Nanobody variants against a Clupeocephala cadherin domain-containing protein

The nanobody covered a surface of strands and a short helix on its target, a cadherin domain-containing protein from Clupeocephala. The strands presented both acidic and hydrophobic side chains, and the helix offered a tryptophan. All structures and outcomes described here were predicted by computation, and none was measured.

Target sequence: SILICNLSHGLFQTTSPSFMECLSENTPVDTVVFTSQATDADSGPNSYVEYSLRGPYGNKFSIGTVDGDVRLVGELDREELSNYTLTVVATDKGEPPLSSTMDVTMMVLDVNDNTPSFSQNIYDIEIEENTLTGTDVIQVFASDADEGTNGQIRFSISGGNTNADFRIDSVTGVISVAKQLDREARSSYSLVVQAADRGSSPRVDRTTVNIVFSGENWGDVARKDVRRFHINLLHRV

Starting nanobody: EVQLVESGGGLVQTGDSLRLSCAASGSNLGFDPFAWFRQAPGKQRELVARVAGLSDTKYADFAKVRFTISRDTAKQTVYLQMSSLRPEDTAVYYCAVKFRGDVYWGQGTQVTVSS

Co-folded model of the target and the binder:
């Protein structure tokens, strides 16, 4: 499961050994991601401490020596590293100096910044009027460059599906006949098919699937004199 | 535009098997209705078998036991596997597809079965 992240600016005391924060990979450089504040119960609110960072922060973070602001100073790339462990060190000016530490794990979150894309803007298919319920008629394809749930695609029919005559498998994109079709009631469909990623802010693409009923049965086709070269007659198949 | 090319015909003996192929190009036709027809000299063209969707097949009575239609949607190719061939199976075999209200035909491939 994904940890619920808190991006708010806040205070913490050095007695807590660890803390976890989340940070979007698109966070702008120079953003203050959190502020550290150490308090010294023996010295009161005006205690002077200096802050520093330790640990493997990959040159992506800095801390203000006096204000404790932890700031992003390099661009994040979840593909490069998906988390960082920062140790915030607060040191007083006593003799000898005393220090306290706090570990903060920064989880880098994927940004849903790519849209799913269908392989075709329009799909055209002809079906027979007596096509049985359950028959698979066409498959649509879509892809998305994002990772994880942002790159997972689900298909749906968002329009043109009169009487729910068709259905689509949300994972495979296979469209099938859901109900007995009646050409006399409806001779064609223009389905609006949607591909959506499963990110927290889903992005979508749409395509049109045109389905028409065949104008001739195969028996009628067999009886016509259809030539493979140019025909001068007005009646052509 | 849509083009169909048949292959796999030839001269065989009674009892032999042949597999005919119909390669489609020019559009995404993997799911459109395809059919095989045949025409013997002096006879009308007749339906042998058809496939619709992924695997919805139907056959003429003479073909039900001996012939099998199938498709490979990734290759846009439809097959007719013919077994236990008889001299009366001698004909030009054509594939056809229905697309956007029209029927498109291949050039045909000759199958000759000697006794």
């Amino acid at each position: 499961s994904i940890l619920i992240c808190n991006l708010s600016h806040g205070l913490f005391q050095t007695t807590s050994p660890s803390f976890m924060e989340c940070l979007s990979e698109n966070t702008p450089v120079d953003t203050v991601v959190f502020t550290s504040q150490a308090t010294d119960a023996d010295s009161g609110p005006n205690s002077y401490v200096e802050y520093s960072l330790r640990g493997p922060y990959g040159n992506k973070f800095s801390i203000g020596t006096v204000d404790g602001d932890v700031r992003l100073v390099g661009e994040l790339d979840r593909e490069e590293l998906s988390n960082y462990t920062l140790t915030v060190v607060a040191t007083d000016k006593g003799e000898p100096p005393l220090s306290s530490t706090m570990d903060v794990t920064m989880m880098v979150l994927d940004v849903n910044d790519n849209t799913p894309s269908f392989s075709q803007n329009i799909y055209d298919i002809e079906i027979e009027e007596n096509t049985l319920t359950g028959t698979d008629v066409i498959q649509v394809f879509a892809s998305d460059a994002d990772e994880g749930t942002n790159g997972q695609i689900r298909f749906s029919i968002s329009g043109g599906n009169t009487n729910a005559d068709f259905r689509i498998d949300s994972v495979t994109g296979v469209i099938s006949v859901a109900k007995q079709l009646d050409r006399e009631a409806r001779s064609s469909y223009s389905l609006v098919v949607q591909a959506a990623d499963r990110g927290s802010s889903p992005r979508v693409d749409r395509t049109t699937v045109n389905i028409v009923f065949s104008g001739e049965n195969w028996g009628d086709v067999a009886r016509k004199d259809v030539r493979r070269f140019h025909i001068n007659l007005l009646h052509r198949v | 535009e849509v083009q169909l090319v048949e292959s796999g015909g030839g001269l065989v003996q009674t009892g032999d098997s042949l597999r005919l192929s119909c390669a489609a190009s020019g559009s995404n036709l993997g799911f459109d209705p395809f059919a095989w027809f045949r025409q013997a000299p002096g006879k009308q063209r007749e339906l042998v078998a058809r496939v619709a969707g992924l695997s919805d097949t139907k056959y003429a009575d003479f073909a039900k036991v001996r012939f099998t239609i199938s498709r490979d949607t990734a290759k846009q190719t439809v097959y007719l596997q013919m077994s236990s061939l008889r001299p009366e199976d001698t004909a030009v075999y054509y594939c056809a597809v229905k697309f956007r209200g029209d029927v498109y035909w291949g050039q045909g491939t000759q199958v000759t079965v000697s006794s």

Residues were numbered sequentially along each chain, not by an antibody scheme. Initially, the binder's three CDR loops met the target at D124–E128 and D136–Q139, while loop and framework residues gathered around the target's helical W218, V221 and A222. Each variant was made from, and compared with, the best design up to that point, called the working design.

1. R100G, G101N and V103I altered CDR3 together. Binder R100 had formed a salt bridge with target D124, the backbone at binder positions 100 and 101 had hydrogen-bonded to target E126, and binder V103 had rested against target V221. The variant scored far below the starting design and was dropped. It could not be placed reliably on the target. Losing the salt bridge or relocating the flexible glycine may have unsettled the loop, but the changes were not separated.

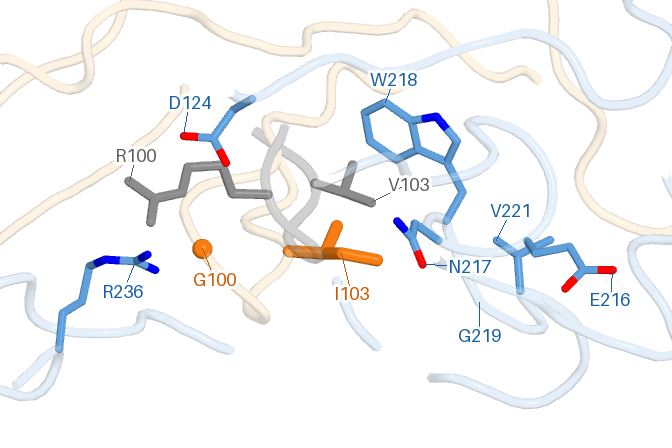
Binder changes V103I and R100G near target D124, W218 and V221, with old side chains in gray, new ones in orange and target residues in blue. Each close-up shows one of several predicted models, with close polar atoms joined by dashes; the text goes by what most predictions agree on, which may be fewer bonds.

2. P33L replaced a CDR1 proline that lay against target E126. This variant scored far above the starting design and became the working design. The leucine kept that contact and also reached target E128. Its longer nonpolar side chain probably covered the aliphatic portions of these glutamates, and removing proline's backbone constraint may also have helped.

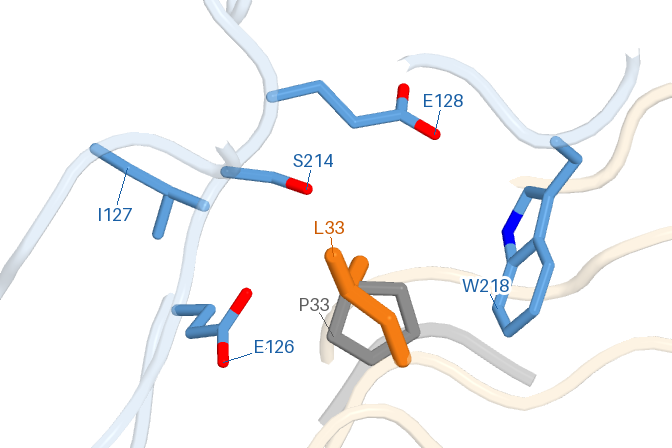
Binder change P33L beside target E126, I127 and E128.

3. L54W enlarged a CDR2 residue in contact with target D136. The result scored far below the working design, so leucine stayed. The tryptophan touched target V174 as well as D136, and binder F31 gained contact with target V137. These added contacts did not explain the decline.

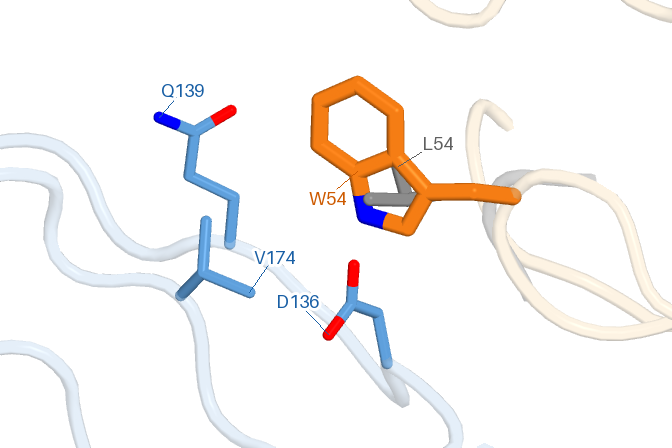
Binder change L54W with target D136, Q139 and V174.

4. F34Y and A35T in CDR1 were combined with A96P in CDR3. Both alanines had sat against target W218, which the phenylalanine only grazed. Scoring far below the working design, the variant was set aside. No dependable binding arrangement emerged. Threonine may have crowded the tryptophan, or proline may have distorted the base of CDR3, but no single change could be blamed.

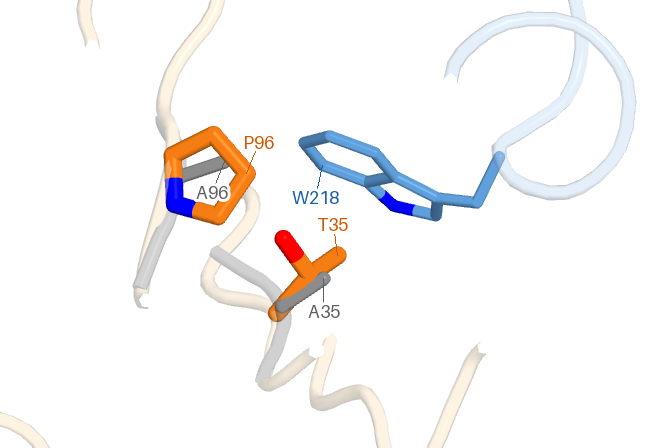
Binder changes A96P and A35T around target W218, with the variant overlaid on the earlier design's pose.

5. D32K reversed the charge of a CDR1 residue that only brushed target D124 and I125. It scored far below the working design and was not kept. The lysine lay against target D124 and hydrogen-bonded to its backbone, but formed no salt bridge. Binder L54 gained a backbone hydrogen bond with target D136, while binder R100 lost its own to target E126. The lysine may have disturbed a site that CDR3 already occupied.

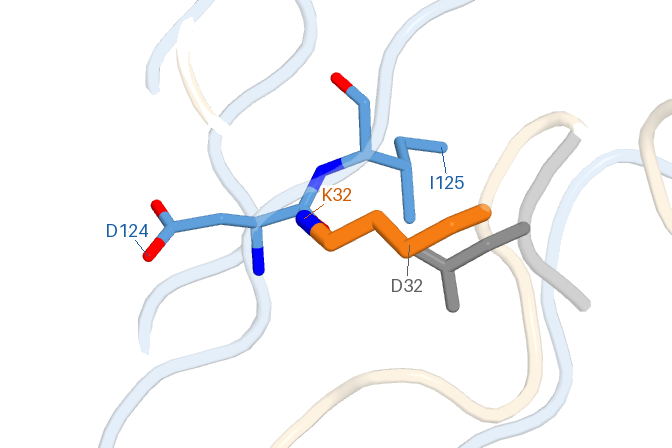
Binder change D32K next to target D124 and I125.

6. A96L lengthened the small CDR3 side chain adjoining target W218. The variant scored far below the working design, and alanine was retained. Its position on the target was uncertain, as it had been for the variant containing A96P. Here the change was isolated, suggesting that the space beside the tryptophan accommodated a methyl group but not a bulky, branched chain.

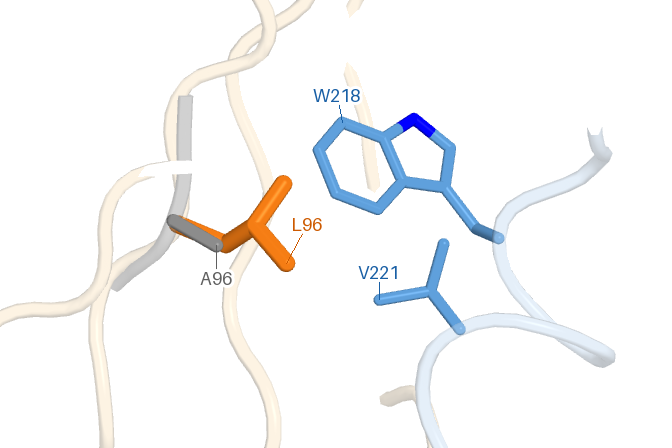
Binder change A96L near target W218 and V221, with the variant overlaid on the earlier design's pose.

7. N28Y, D32A and F34M were made together in CDR1. The asparagine had contacted target Q120, whereas the aspartate had only skimmed target D124 and I125, and the phenylalanine target W218. The combination scored above the working design, and all three changes were carried forward. Binder Y28 spread across target Q120, Y123, I138, Q139 and F141 and hydrogen-bonded to the Q139 backbone, while binder A32 and M34 remained peripheral. Binder L33 gained target I127, binder F31 exchanged target Q139 for D136 and V137, and binder R50 lost its packing against target E128 but kept the salt bridge. The fit of tyrosine to an aromatic, largely hydrophobic patch was a plausible reason, although N28Y was not tested alone.

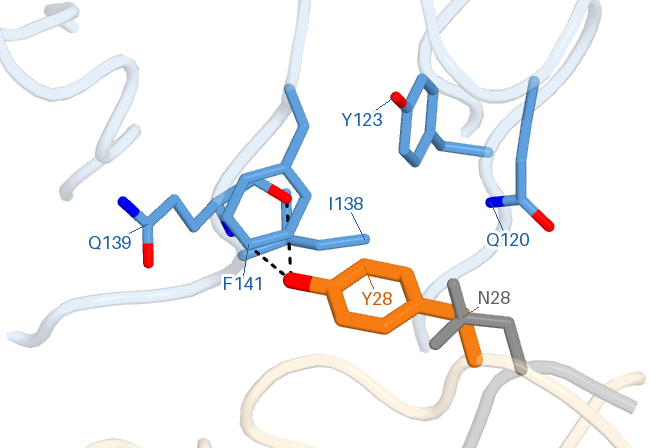
Binder change N28Y among target Q120, Y123, I138, Q139 and F141.

8. R50V removed a CDR2 arginine that formed a salt bridge with target E128 and leaned on target W218. The variant scored about level with the working design, which was left unchanged. Valine preserved the tryptophan contact without the salt bridge. Binder F31 traded target D136 for Q139, and binder R45 lost contact with target V226. The charge pair thus appeared dispensable, perhaps because water competes well for surface charges.

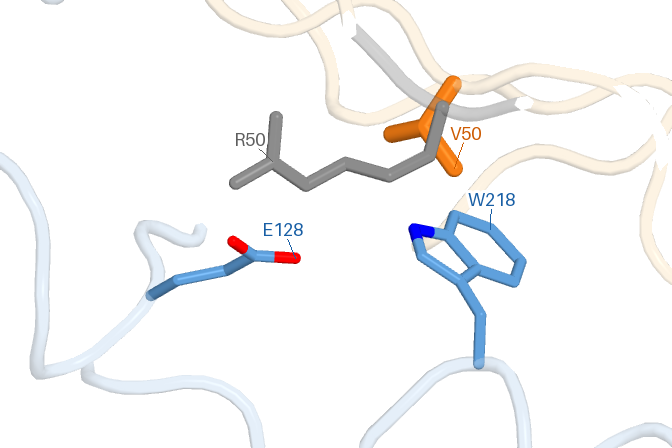
Binder change R50V with target E128 and W218.

9. Y28N, F31N and R100M spanned CDR1 and CDR3. Binder Y28 had covered the patch around target Y123 and F141, and binder R100 had paired with target D124. Binder F31 had lain along target D136–I138, with a backbone hydrogen bond to V137. This variant scored below the working design and was discarded. The nanobody shifted, leaving its N28 hydrogen-bonded to target Q120, its N31 against target I138 and its M100 scarcely reaching target E126. New contacts from binder R50 and L54 apparently did not offset the combined loss of aromatic packing and the salt bridge.

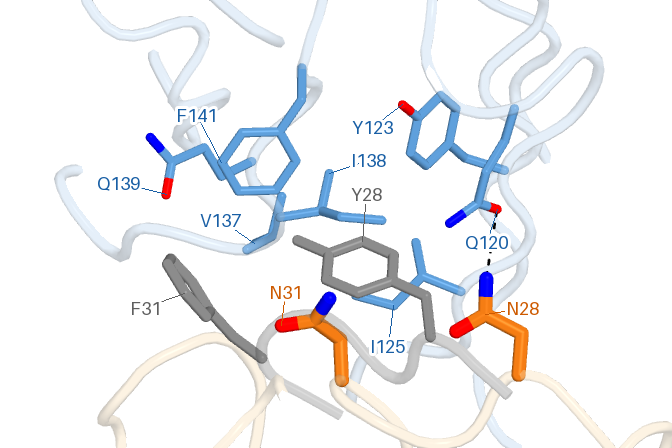
Binder changes F31N and Y28N near target Q120, Y123, V137, I138 and F141.

10. F31P changed only the CDR1 phenylalanine lying along target D136–I138. It scored below the working design and was not adopted. Proline touched target I125 and I138 but made no backbone bond to V137. Binder L54 gained contacts, whereas binder Y28 lost target I138, F141 and its hydrogen bond to Q139. The aromatic ring at position 31 may therefore have helped to seat the neighboring part of the loop.

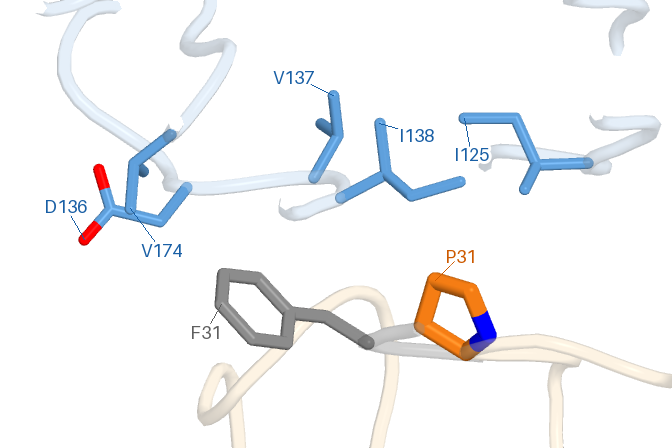
Binder change F31P beside target I125, D136, V137 and I138.

11. F31Y added a hydroxyl to the same ring, again at target D136–I138. The variant scored above the working design and took its place. Tyrosine contacted target V137, I138 and Q139 without the backbone bond to V137, suggesting that this bond was not essential. Binder R50 regained packing against target E128, and binder R45 left target V226. A more polar ring may have suited this mixed surface, although no hydrogen bond from the hydroxyl was identified.

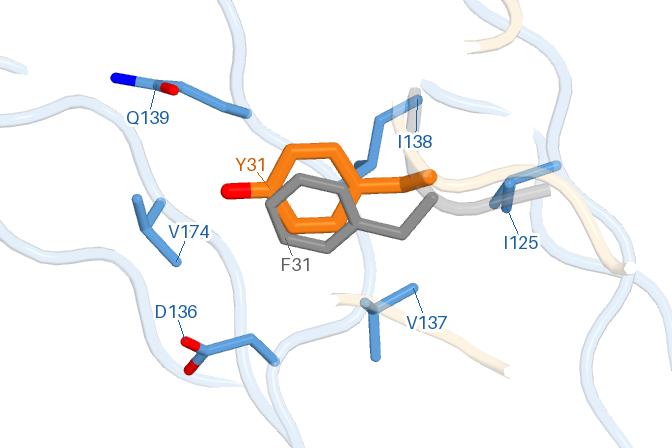
Binder change F31Y beside target V137, I138 and Q139.

12. G53K placed a long, charged side chain on a CDR2 glycine that had only marginal contact with target D136. It scored far below the working design, and glycine remained. The lysine reached target I127, T131, T135 and V137 and formed a salt bridge with target E128. However, the nanobody moved, and its Y28 lost target I138, F141 and the hydrogen bond to Q139. Making room for lysine probably cost more at CDR1 than the new contacts returned.

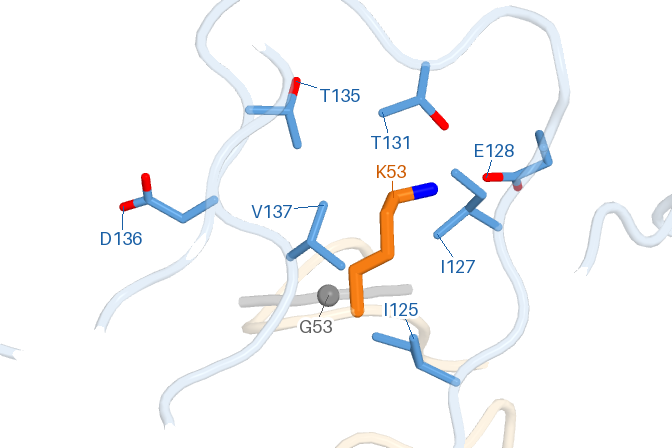
Binder change G53K among target I127, E128, T131, T135 and V137.

13. Y28G, Y31T and R100T shortened three side chains. The tyrosines had together covered target Y123, V137–Q139 and F141, and the arginine had paired with target D124. The combination scored far below the working design and was dropped. No trustworthy pose was obtained. As in variant 9, stripping away these strand contacts was the likely cause, but their individual shares were unresolved.

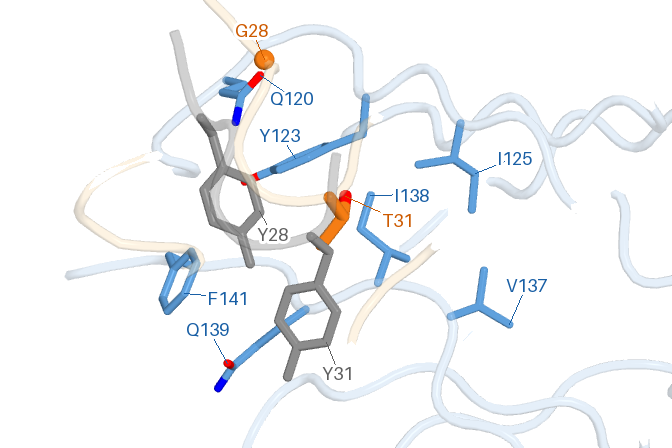
Binder changes Y31T and Y28G near target Y123, V137, I138, Q139 and F141.

14. K58G removed a CDR2 side chain that lightly touched target N130. The variant scored neither clearly above nor below the working design, so lysine was kept. Glycine made no consistent target contact, and binder D56 came near the like-charged target E128. Position 58 seemed to contribute little to the interface.

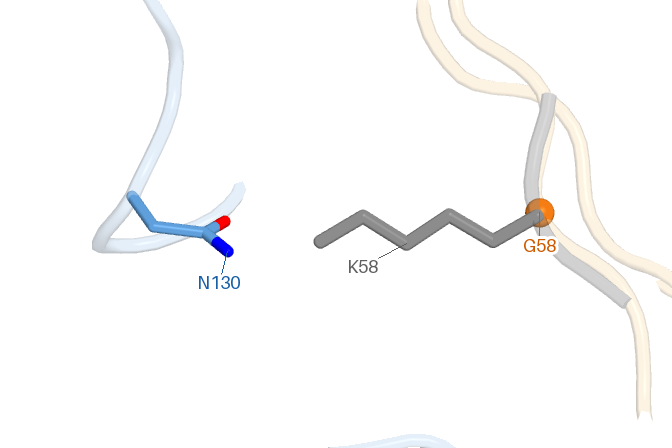
Binder change K58G near target N130.

The best design overall was variant 11, which carried N28Y, F31Y, D32A, P33L and F34M, all in CDR1. It scored far above the starting design, and its interface was predicted with confidence.

Final nanobody: EVQLVESGGGLVQTGDSLRLSCAASGSYLGYALMAWFRQAPGKQRELVARVAGLSDTKYADFAKVRFTISRDTAKQTVYLQMSSLRPEDTAVYYCAVKFRGDVYWGQGTQVTVSS

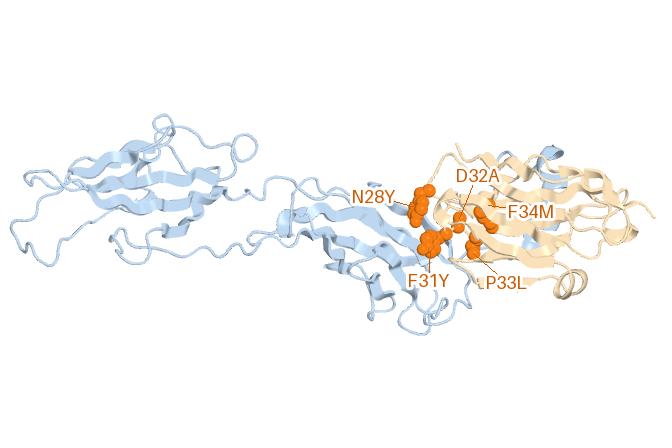
The whole final complex, with the target in pale blue, the binder in pale orange and side chains that differ from the start as orange spheres.

Along the target's strands, the predictions favored aromatic and aliphatic side chains in CDR1: tyrosine at binder position 28 against target Y123, I138 and F141, tyrosine at 31 against target V137–Q139, and leucine at 33 along target E126–E128. Only the latter two were supported by single changes. The favored designs also retained binder R100 paired with target D124 and the backbone of binder G101 bonded to target E126.

At the helix, they kept the binder's small A35 and A96 beside target W218, surrounded by binder F37, L47, R50 and K98, with binder V103 and W105 against target V221. The charges at binder positions 50 and 58 appeared optional. The predictions disfavored added bulk at binder positions 53, 54 and 96, lysine at 32, and loss of the aromatic ring at 31. Extra contacts did not ensure better predicted binding, particularly when binder Y28 was drawn away from its patch.